# An antibody Fv against rat alpha-1B-glycoprotein

Our target is an Ig-like V-type domain from rat alpha-1B-glycoprotein. The site is a face of strands and adjoining loops, where hydrophobic side chains lie among charged and polar ones.

Here is the target: GPAPKPRLEALWKGKVPLGHEAIFQCHGHVPRVSMELVREGFKTPFWMASTTSTSAFLKLSFVGPQHTGNYSCRYTALSPFTFESGISDPVEVVVEGS

And here is the starting Fv: VH: EVQLVESGAEVKKPGASVKVSCKASGYTFTDNGITWVRQAPGQGLEWMGWINPENGETNYAQRLQGRVTMTTDTSTSTAYMELRSLRSDDTAVYYCARDIPRRGGRYTNAQDPWGQGTLVTVSS VL: DIQMTQSPSSLSASVGDRVTITCRASQSITGLLNWYQQKPGKAPKLLISAADTLQSGVPSRFSGSGSGTDFTLTISSLQPDDFATYYCQQTFNPSGTFGQGTKLEIK

Here is the predicted structure of the unmutated complex.
Amino acid sequence: GPAPKPRLEALWKGKVPLGHEAIFQCHGHVPRVSMELVREGFKTPFWMASTTSTSAFLKLSFVGPQHTGNYSCRYTALSPFTFESGISDPVEVVVEGS
Amino acid sequence: EVQLVESGAEVKKPGASVKVSCKASGYTFTDNGITWVRQAPGQGLEWMGWINPENGETNYAQRLQGRVTMTTDTSTSTAYMELRSLRSDDTAVYYCARDIPRRGGRYTNAQDPWGQGTLVTVSS
Amino acid sequence: DIQMTQSPSSLSASVGDRVTITCRASQSITGLLNWYQQKPGKAPKLLISAADTLQSGVPSRFSGSGSGTDFTLTISSLQPDDFATYYCQQTFNPSGTFGQGTKLEIK
């Protein structure tokens, strides 16, 4: 069957200050994967990271008002198998106005 | 055919800025990232940074942070790289390239195709 | 930061030779290594992605192998069109570091 969905964790509390980065950790179940930070309404990821373990850090590098929204992660096999996980439950990013 | 066509060569003085354009055709511009790479005369390839045309996300080489800005204009399918406070060691050919994040279901994040390159010469 | 070291820096070979170029990463990059060919005055051209996946239109005499830190590009029977500089690139982290290049010249 399909690979189990990961869990996306915010590594900050509260709102994200304007111009700061927002760092997440994506917790998967399979080692040696590529992980993507995704948002509904966008077909391309906001961040991609590879890992030899089952988790990786993902981020928004330079947060502006447009980044407020719900983000999820997913993972895909690096090699030689091809699979994708389900999409994680979303994590809300709220950007603090300055 | 997928093509990236860059703007013409530039000659600049130290302290000036340069903005190189990269016009894409033959694919949906917002489907793929654009990577910028430079090559000083007789030297290897140096990754400069990346931009996602769909969402505006960028990632710059640490040594260029603060001097480089990458942007896109989706209405003209054009990417731009601006480098400020130019120095003589910024003399290089500047390439844009399309990211292909996956091939056959495997993550690659390779670049194909590349623009023809833009020579920027910085001299007093 | 991940450093990529190519060997040799240059080599001379004859048409028909088997050529091997290596690339070593400073840490494991799994299989996330690409190979490019560049001829003088031209942009780089992608040959191999993900260590061993041959790009469409690239002759089958090119092959790649390796995982972890050690990777190899092989040309099984060198042709005149293959004299160029070859670069490896890691894409394990987002910054996409290149090796310093290997110049392949006519003997």
């Amino acid at each position: 069957g399909p690979a189990p969905k990961p869990r996306l964790e915010a590594l900050w509390k509260g709102k994200v200050p304007l111009g700061h980065e927002a760092i997440f950790q994506c917790h998967g179940h399979v080692p040696r994967v590529s992980m993507e930070l995704v948002r509904e309404g966008f077909k391309t990821p906001f961040w991609m990271a590879s890992t030899t373990s089952t988790s990786a850090f993902l981020k928004l590098s330079f947060v502006g008002p447009q980044h407020t929204g719900n983000y999820s992660c997913r993972y895909t096999a690096l090699s030689p198998f091809t699979f994708e996980s389900g999409i994680s439950d979303p994590v809300e990013v709220v950007v603090e106005g300055s | 055919e997928v093509q990236l066509v860059e703007s013409g060569a530039e000659v600049k003085k130290p302290g000036a800025s340069v903005k190189v354009s990269c016009k894409a055709s033959g694919y949906t511009f917002t489907d793929n990232g654009i990577t910028w790479v430079r090559q000083a005369p007789g030297q290897g390839l140096e990754w400069m940074g990346w931009i996602n045309p769909e969402n505006g996300e960028t990632n710059y080489a640490q040594r260029l942070q603060g001097r480089v800005t990458m942007t896109t204009d989706t209405s003209t399918s054009t990417a731009y790289m601006e480098l400020r406070s130019l120095r003589s060691d910024d003399t290089a050919v500047y390439y844009c390239a399309r990211d292909i994040p996956r091939r056959g279901g495997r993550y690659t994040n390779a670049q194909d195709p590349w623009g023809q390159g833009t020579l920027v010469t910085v001299s007093s | 930061d991940i450093q990529m070291t190519q060997s040799p820096s240059s080599l001379s070979a004859s048409v028909g030779d088997r050529v091997t170029i290596t690339c070593r990463a400073s840490q494991s990059i799994t299989g996330l290594l690409n190979w490019y060919q560049q001829k003088p005055g031209k942009a780089p051209k992608l040959l191999i992605s993900a260590a061993d996946t041959l790009q469409s239109g690239v002759p089958s005499r090119f092959s790649g192998s390796g995982s972890g830190t050690d990777f190899t590009l092989t040309i099984s029977s060198l042709q005149p069109d293959d004299f160029a500089t070859y670069y490896c690139q890691q894409t394990f982290n987002p910054s996409g570091t290149f090796g310093q290049g290997t110049k392949l010249e006519i003997k």

Numbering runs sequentially along each chain. Antibody residues carry VH or VL, and the others belong to the target. All the structures and outcomes you will see are predictions, with no binding experiment behind them.

At the outset, CDR-H1 and CDR-H2 cover the stretch from F42 to W47. CDR-H3 reaches E36, M48 and T76, while VL rests against S50 to T52, R32 and L78. We compare each variant with the working design, the best one up to that point.

## CDR-H1 and CDR-H2

We begin with VH E57Q, and computed binding goes up. The glutamate lies against F46 and hydrogen-bonds to H67. Glutamine does the same, but also reaches L60 and bonds to the side chain and backbone of S61, while the backbone of VH T58 picks up S61 too. An amide can donate hydrogen bonds as well as accept them, which probably suits this spot better than a carboxylate. This becomes the working design.

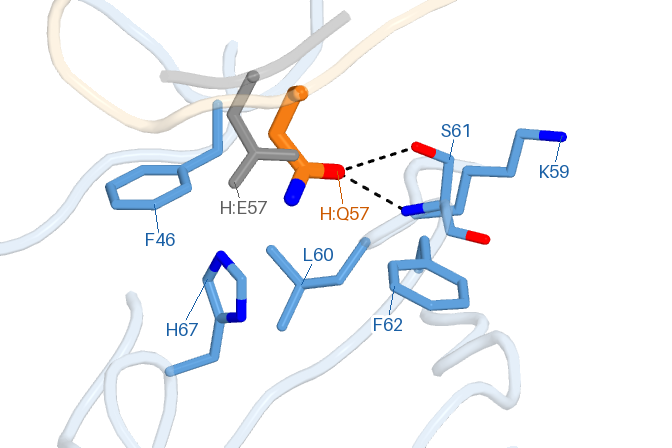
VH E57Q near F46, L60, S61 and H67, with the old side chain gray, the new one orange and target residues blue. These views use one predicted model apiece and draw its polar contacts as dashes; a bond that most other predictions lack is treated as absent in the text.

VH D31G + E54V is strongly disfavored by the calculation. VH D31 makes a salt bridge with K43, and VH E54 lies along F42 and K43, hydrogen-bonding to K43 and T44. Neither glycine nor valine has a side chain capable of those bonds. The variant cannot be placed reliably on the target, so we cannot say which loss matters more.

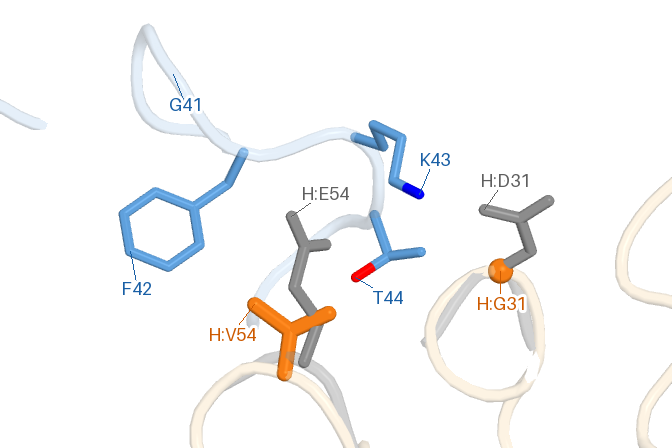
VH D31G + E54V, overlaid on the earlier pose, beside F42, K43 and T44.

## The CDR3 loops and their neighbours

In CDR-L3, VL F92L gives a poorer predicted binder. The phenylalanine ring spans S50, T51 and T52, whereas leucine falls short of T52. Greasy character alone seems insufficient here, and a broad, flat side chain may cover the stretch better.

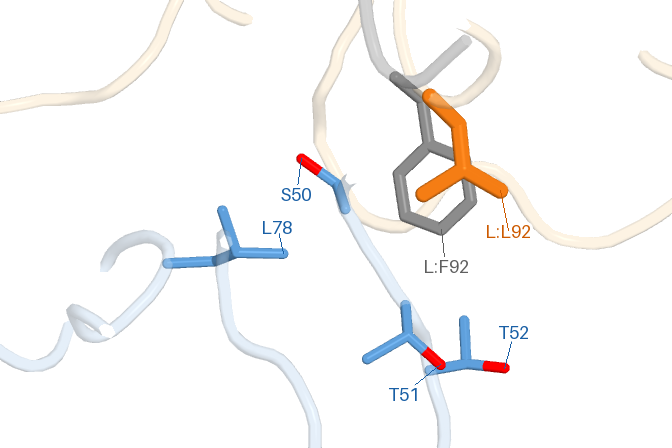
VL F92L against S50, T51 and T52.

With VH D31E + VL F92L, computed binding goes down sharply. The leucine again misses T52, although its backbone now bonds to that of S50. The glutamate keeps the negative charge, yet loses the K43 salt bridge and merely grazes T44. Since the leucine alone costs less, the extra damage probably comes from VH 31, where length appears to matter along with charge.

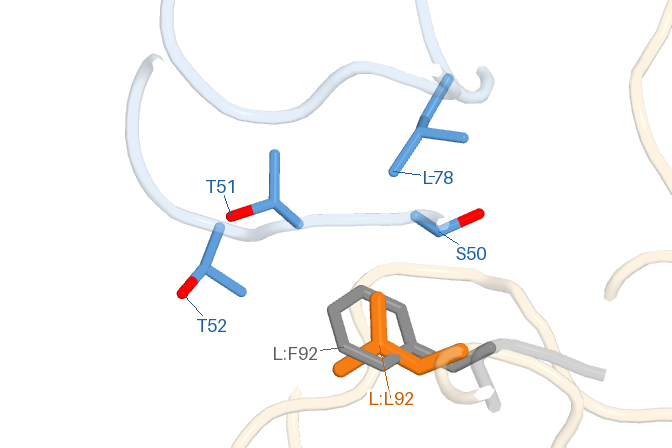
VL F92L in the double variant, with S50, T51, T52 and L78.

VH R102Y + Y107M is expected to hurt badly. In the working design, VH R102 pairs with E36 and bonds to T76, while VH Y107 sits against S34, M48 and L78. The variant gives up both a positive charge and the ring at VH 107. With no trustworthy pose to inspect, we cannot divide the blame.

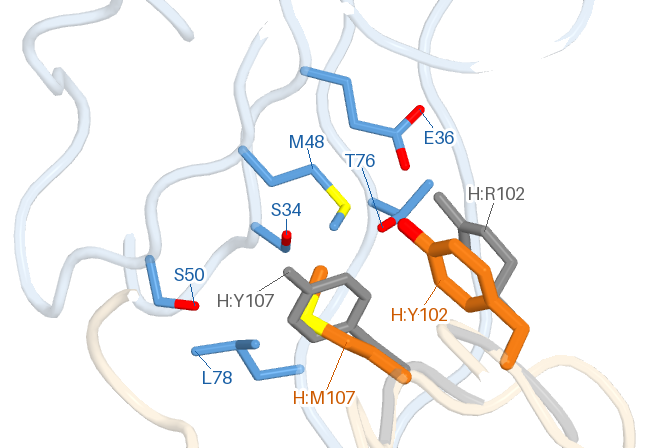
VH R102Y + Y107M, superimposed on the earlier pose, near S34, E36, M48, T76 and L78.

VH Y107L + VL L32F is predicted to be harmless, with no gain either. The VH leucine leaves the tyrosine's partners for T76, and VH R102 trades its packing on T76 for a salt bridge with E84. The VL phenylalanine meets L78 just as leucine does. So a ring at VH 107 looks dispensable, at least in this pairing. We keep the working design.

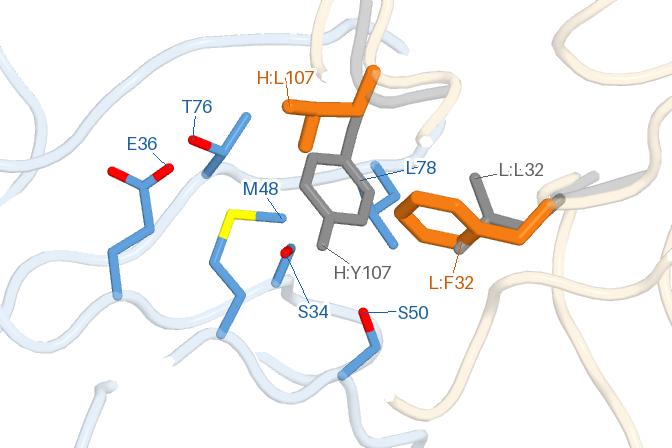
VH Y107L + VL L32F among S34, M48, T76 and L78.

## Around L78 and T52

In CDR-L1, VL T30I + G31D is favored by the calculation. Isoleucine keeps the threonine's contacts with R32 and L78 and extends to T52. The aspartate only brushes L78 and S79, where glycine has no lasting contact, and across the interface VH R102 gains the salt bridge to E84. A larger nonpolar side chain beside L78 is a plausible benefit, but the two replacements arrive together and neither can claim the credit. We carry both forward.

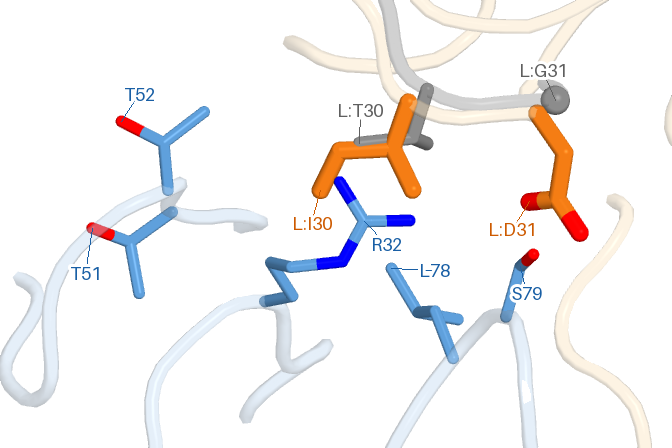
VL T30I + G31D beside R32, T52, L78 and S79.

Next door, VL L32E leaves computed binding about where it is. Glutamate still leans on L78 and adds a hydrogen bond to S50, while VL D31 bonds to the backbone of S79. Perhaps those gains just offset the cost of taking a charge partly out of water. The leucine stays.

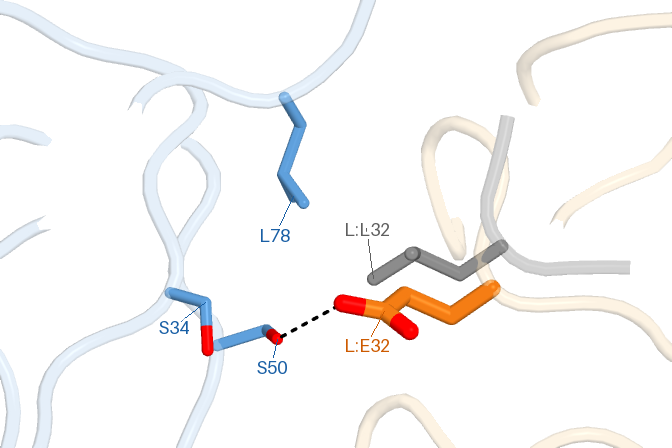
VL L32E with S34, S50 and L78.

VH Y107E + VL F92Y is predicted to be harmful. The glutamate keeps S34 but lets go of M48 and L78. The VL tyrosine still covers S50 and T51, and meets T52 through a hydrogen bond to its backbone instead of packing. A new bond from VH Q57 to the F62 backbone does not rescue the variant. I suspect the acid, which brings charge to a partly hydrophobic patch near E36, but the tyrosine could contribute.

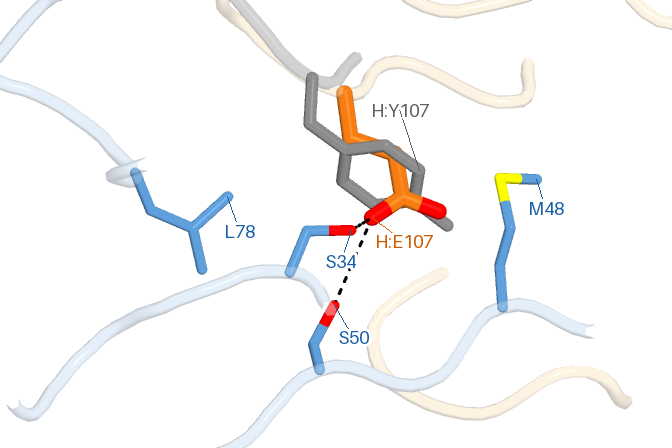
VH Y107E near S34, M48, S50 and L78.

Trimming a carbon with VL I30V makes no real difference to the prediction. Valine holds R32 and L78 but loses T52. That suggests the reach to T52 is not, by itself, why the earlier CDR-L1 pair helps. Isoleucine remains in the working design.

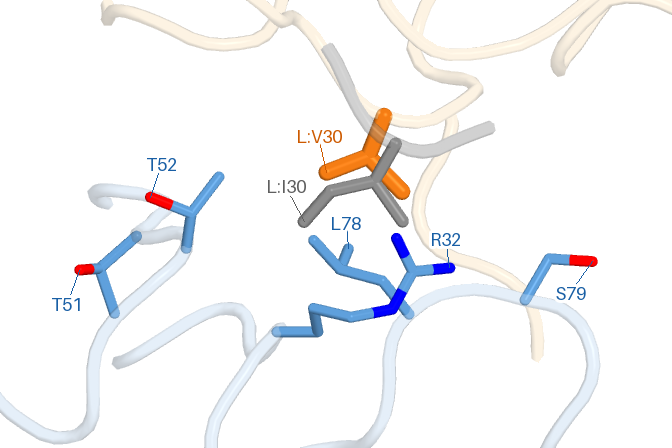
VL I30V beside R32, T52 and L78.

## From E36 across to S61

The calculation is indifferent to VH R102G + VL D31T. Glycine forfeits the arginine's salt bridges to E36 and E84 and its bond to T76, while the threonine only skims L78. Neighbouring VH R103 settles against T82, which may compensate a little, but the contacts do not really explain the tolerance. Evidently a conspicuous salt bridge need not be essential, and lost charge alone is unlikely to account for the earlier result with VH R102Y + Y107M. We adopt neither replacement.

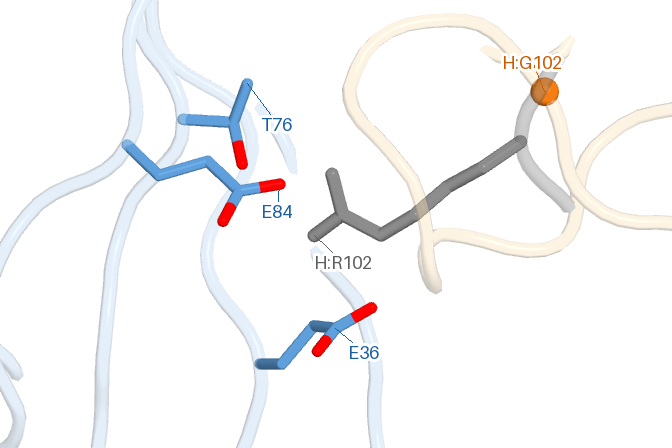
VH R102G with E36, T76 and E84.

Back in CDR-H2, VH Q57S is disfavored by the calculation. Serine bonds to the F46 backbone, but gives up the packing on F46 and L60 and the bonds to S61 and H67. Taken with the original glutamate, this suggests that the position needs reach as well as suitable hydrogen-bonding groups.

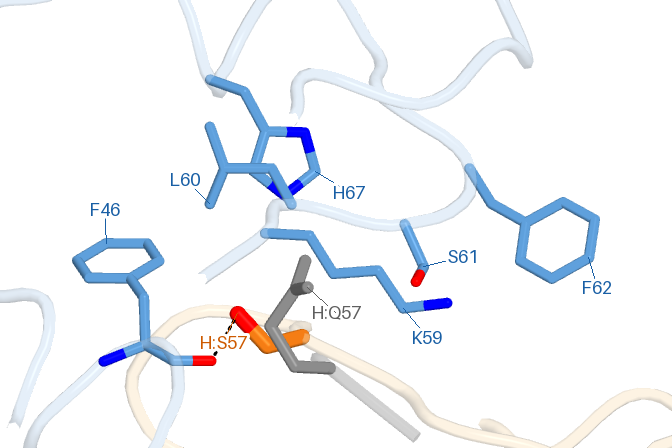
VH Q57S near F46, L60, S61 and H67.

VH D99N + VL G96T is a better predicted binder. Neither position has a steady contact with the target, before or after. What moves is CDR-H3: VH R106 comes to rest on L78, and VH Y107 leaves S34 and packs against E36 and P45. Removing a charge and replacing a flexible glycine may reshape the loops from behind, though that is an inference and we cannot separate the two. Both join the working design.

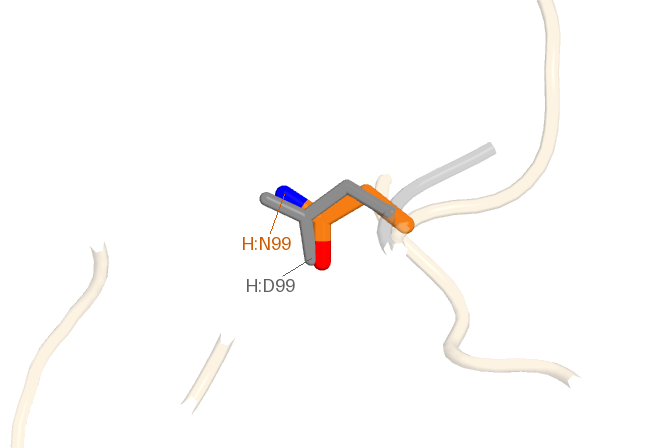
VH D99N, with no target residue near enough to be drawn.

## Along the stretch from F42 to M48

For VH Q57R + Y107K, computed binding drops steeply. Arginine keeps F46, the S61 backbone and H67, but loses L60, and the bond from VH T58 to S61 disappears. Lysine leaves P45 and M48 for S34 and L78 and forms a salt bridge with E36. Meanwhile VH R102 loses E36 and VH R106 loses L78. The new bridge thus seems only to displace an old one, at the price of packing, though either replacement could be responsible.

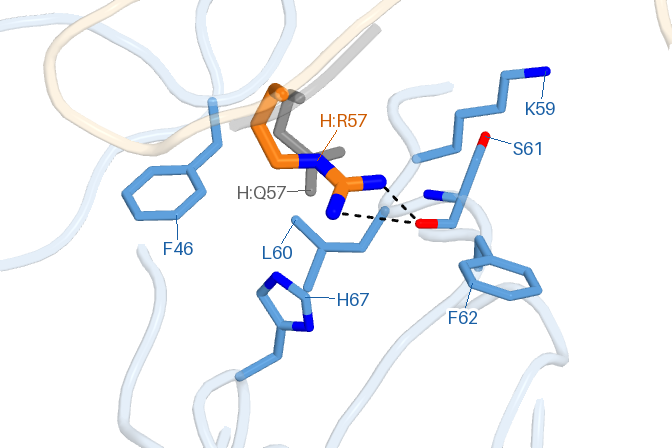
VH Q57R near F46, L60, S61 and H67.

VH T58S + Y107W is expected neither to help nor to hurt. Serine preserves the bond to S61, which makes sense because it comes from the backbone. Tryptophan keeps P45 and M48 while releasing E36. A bigger uncharged side chain apparently fits here without adding anything, and the working design stands.

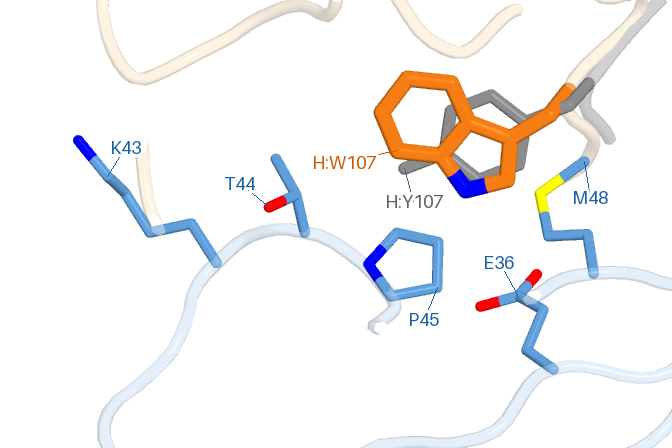
VH Y107W beside E36, P45 and M48.

VH T28Y + N109Y also comes out level in the calculation. VH 28 stays clear of the target. At VH 109, where asparagine hardly reaches M48, tyrosine packs against it and bonds to its backbone. CDR-H3 gains backbone bonds to R74 and E36 and packing on T76, but loses the E84 salt bridge and packing on T82 and E36. These exchanges may simply cancel, and we leave the pair behind.

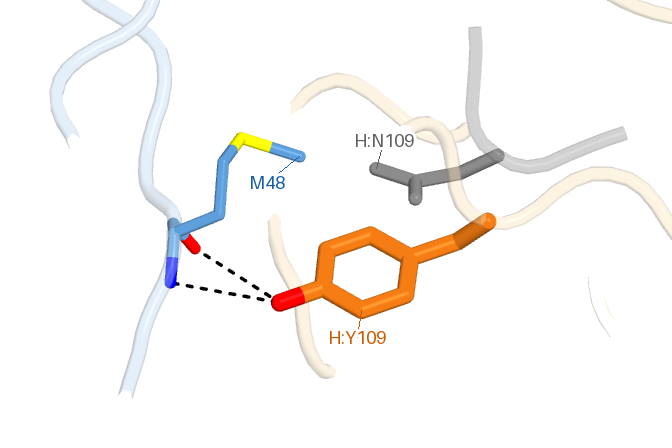
VH N109Y next to M48.

VH N55Y + N109I makes a much poorer predicted binder. The tyrosine retains the asparagine's contacts with F42, F46 and P45 and adds bonds to T44 and H67, and the isoleucine packs on M48. But the neighbours pay: VH E54 loses its packing on K43, VH Q57 loses F46, and VH T58 loses S61. The bulky ring may be crowding CDR-H2, although a contribution from the isoleucine cannot be excluded.

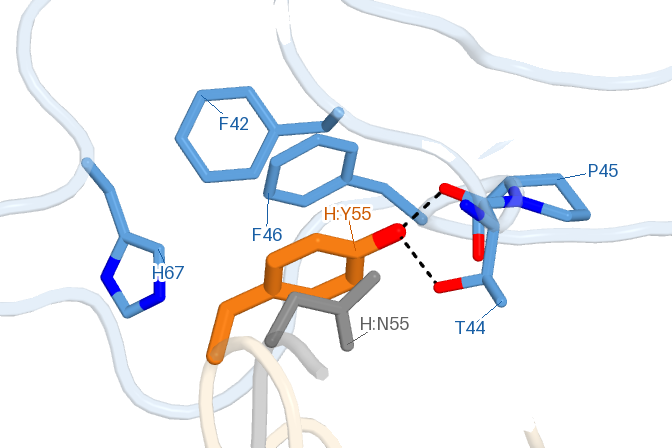
VH N55Y among F42, T44, P45, F46 and H67.

## What the target asks of a binder

The best design overall carries VH E57Q + D99N and VL T30I + G31D + G96T. It is a far better predicted binder than the starting Fv, and its interface is modelled with confidence.

Its sequence is: VH: EVQLVESGAEVKKPGASVKVSCKASGYTFTDNGITWVRQAPGQGLEWMGWINPENGQTNYAQRLQGRVTMTTDTSTSTAYMELRSLRSDDTAVYYCARNIPRRGGRYTNAQDPWGQGTLVTVSS VL: DIQMTQSPSSLSASVGDRVTITCRASQSIIDLLNWYQQKPGKAPKLLISAADTLQSGVPSRFSGSGSGTDFTLTISSLQPDDFATYYCQQTFNPSTTFGQGTKLEIK

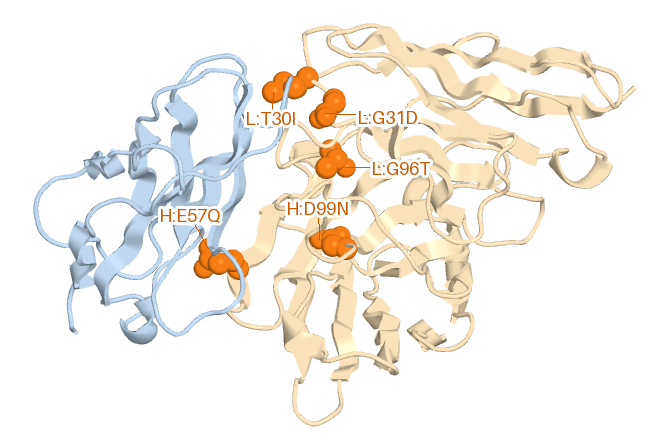
The final complex, with the target pale blue, the binder pale orange and side chains that differ from the start as orange spheres.

The predictions favor a close polar fit along F42 to F46 and on to S61 and H67. That means a short acid at VH 31 for K43, and glutamine at VH 57, the one gain traced to a single replacement. VH E54 and the compact VH N55 are worth keeping, though each is tested only within a pair. On the other side, the predictions favor phenylalanine at VL 92 across S50 to T52, and isoleucine or valine at VL 30 against R32 and L78. Behind the interface, they favor VH N99 together with VL T96.

There appears to be more freedom at VL 32, at VH 102, and among tyrosine, tryptophan and leucine at VH 107. The calculations argue against shortening VH 57, putting leucine at VL 92 or moving away from aspartate at VH 31. More tentatively, they warn against charge at VH 107, tyrosine at VH 102 combined with methionine at VH 107, and bulk at VH 55, where new contacts come with losses for the neighbours.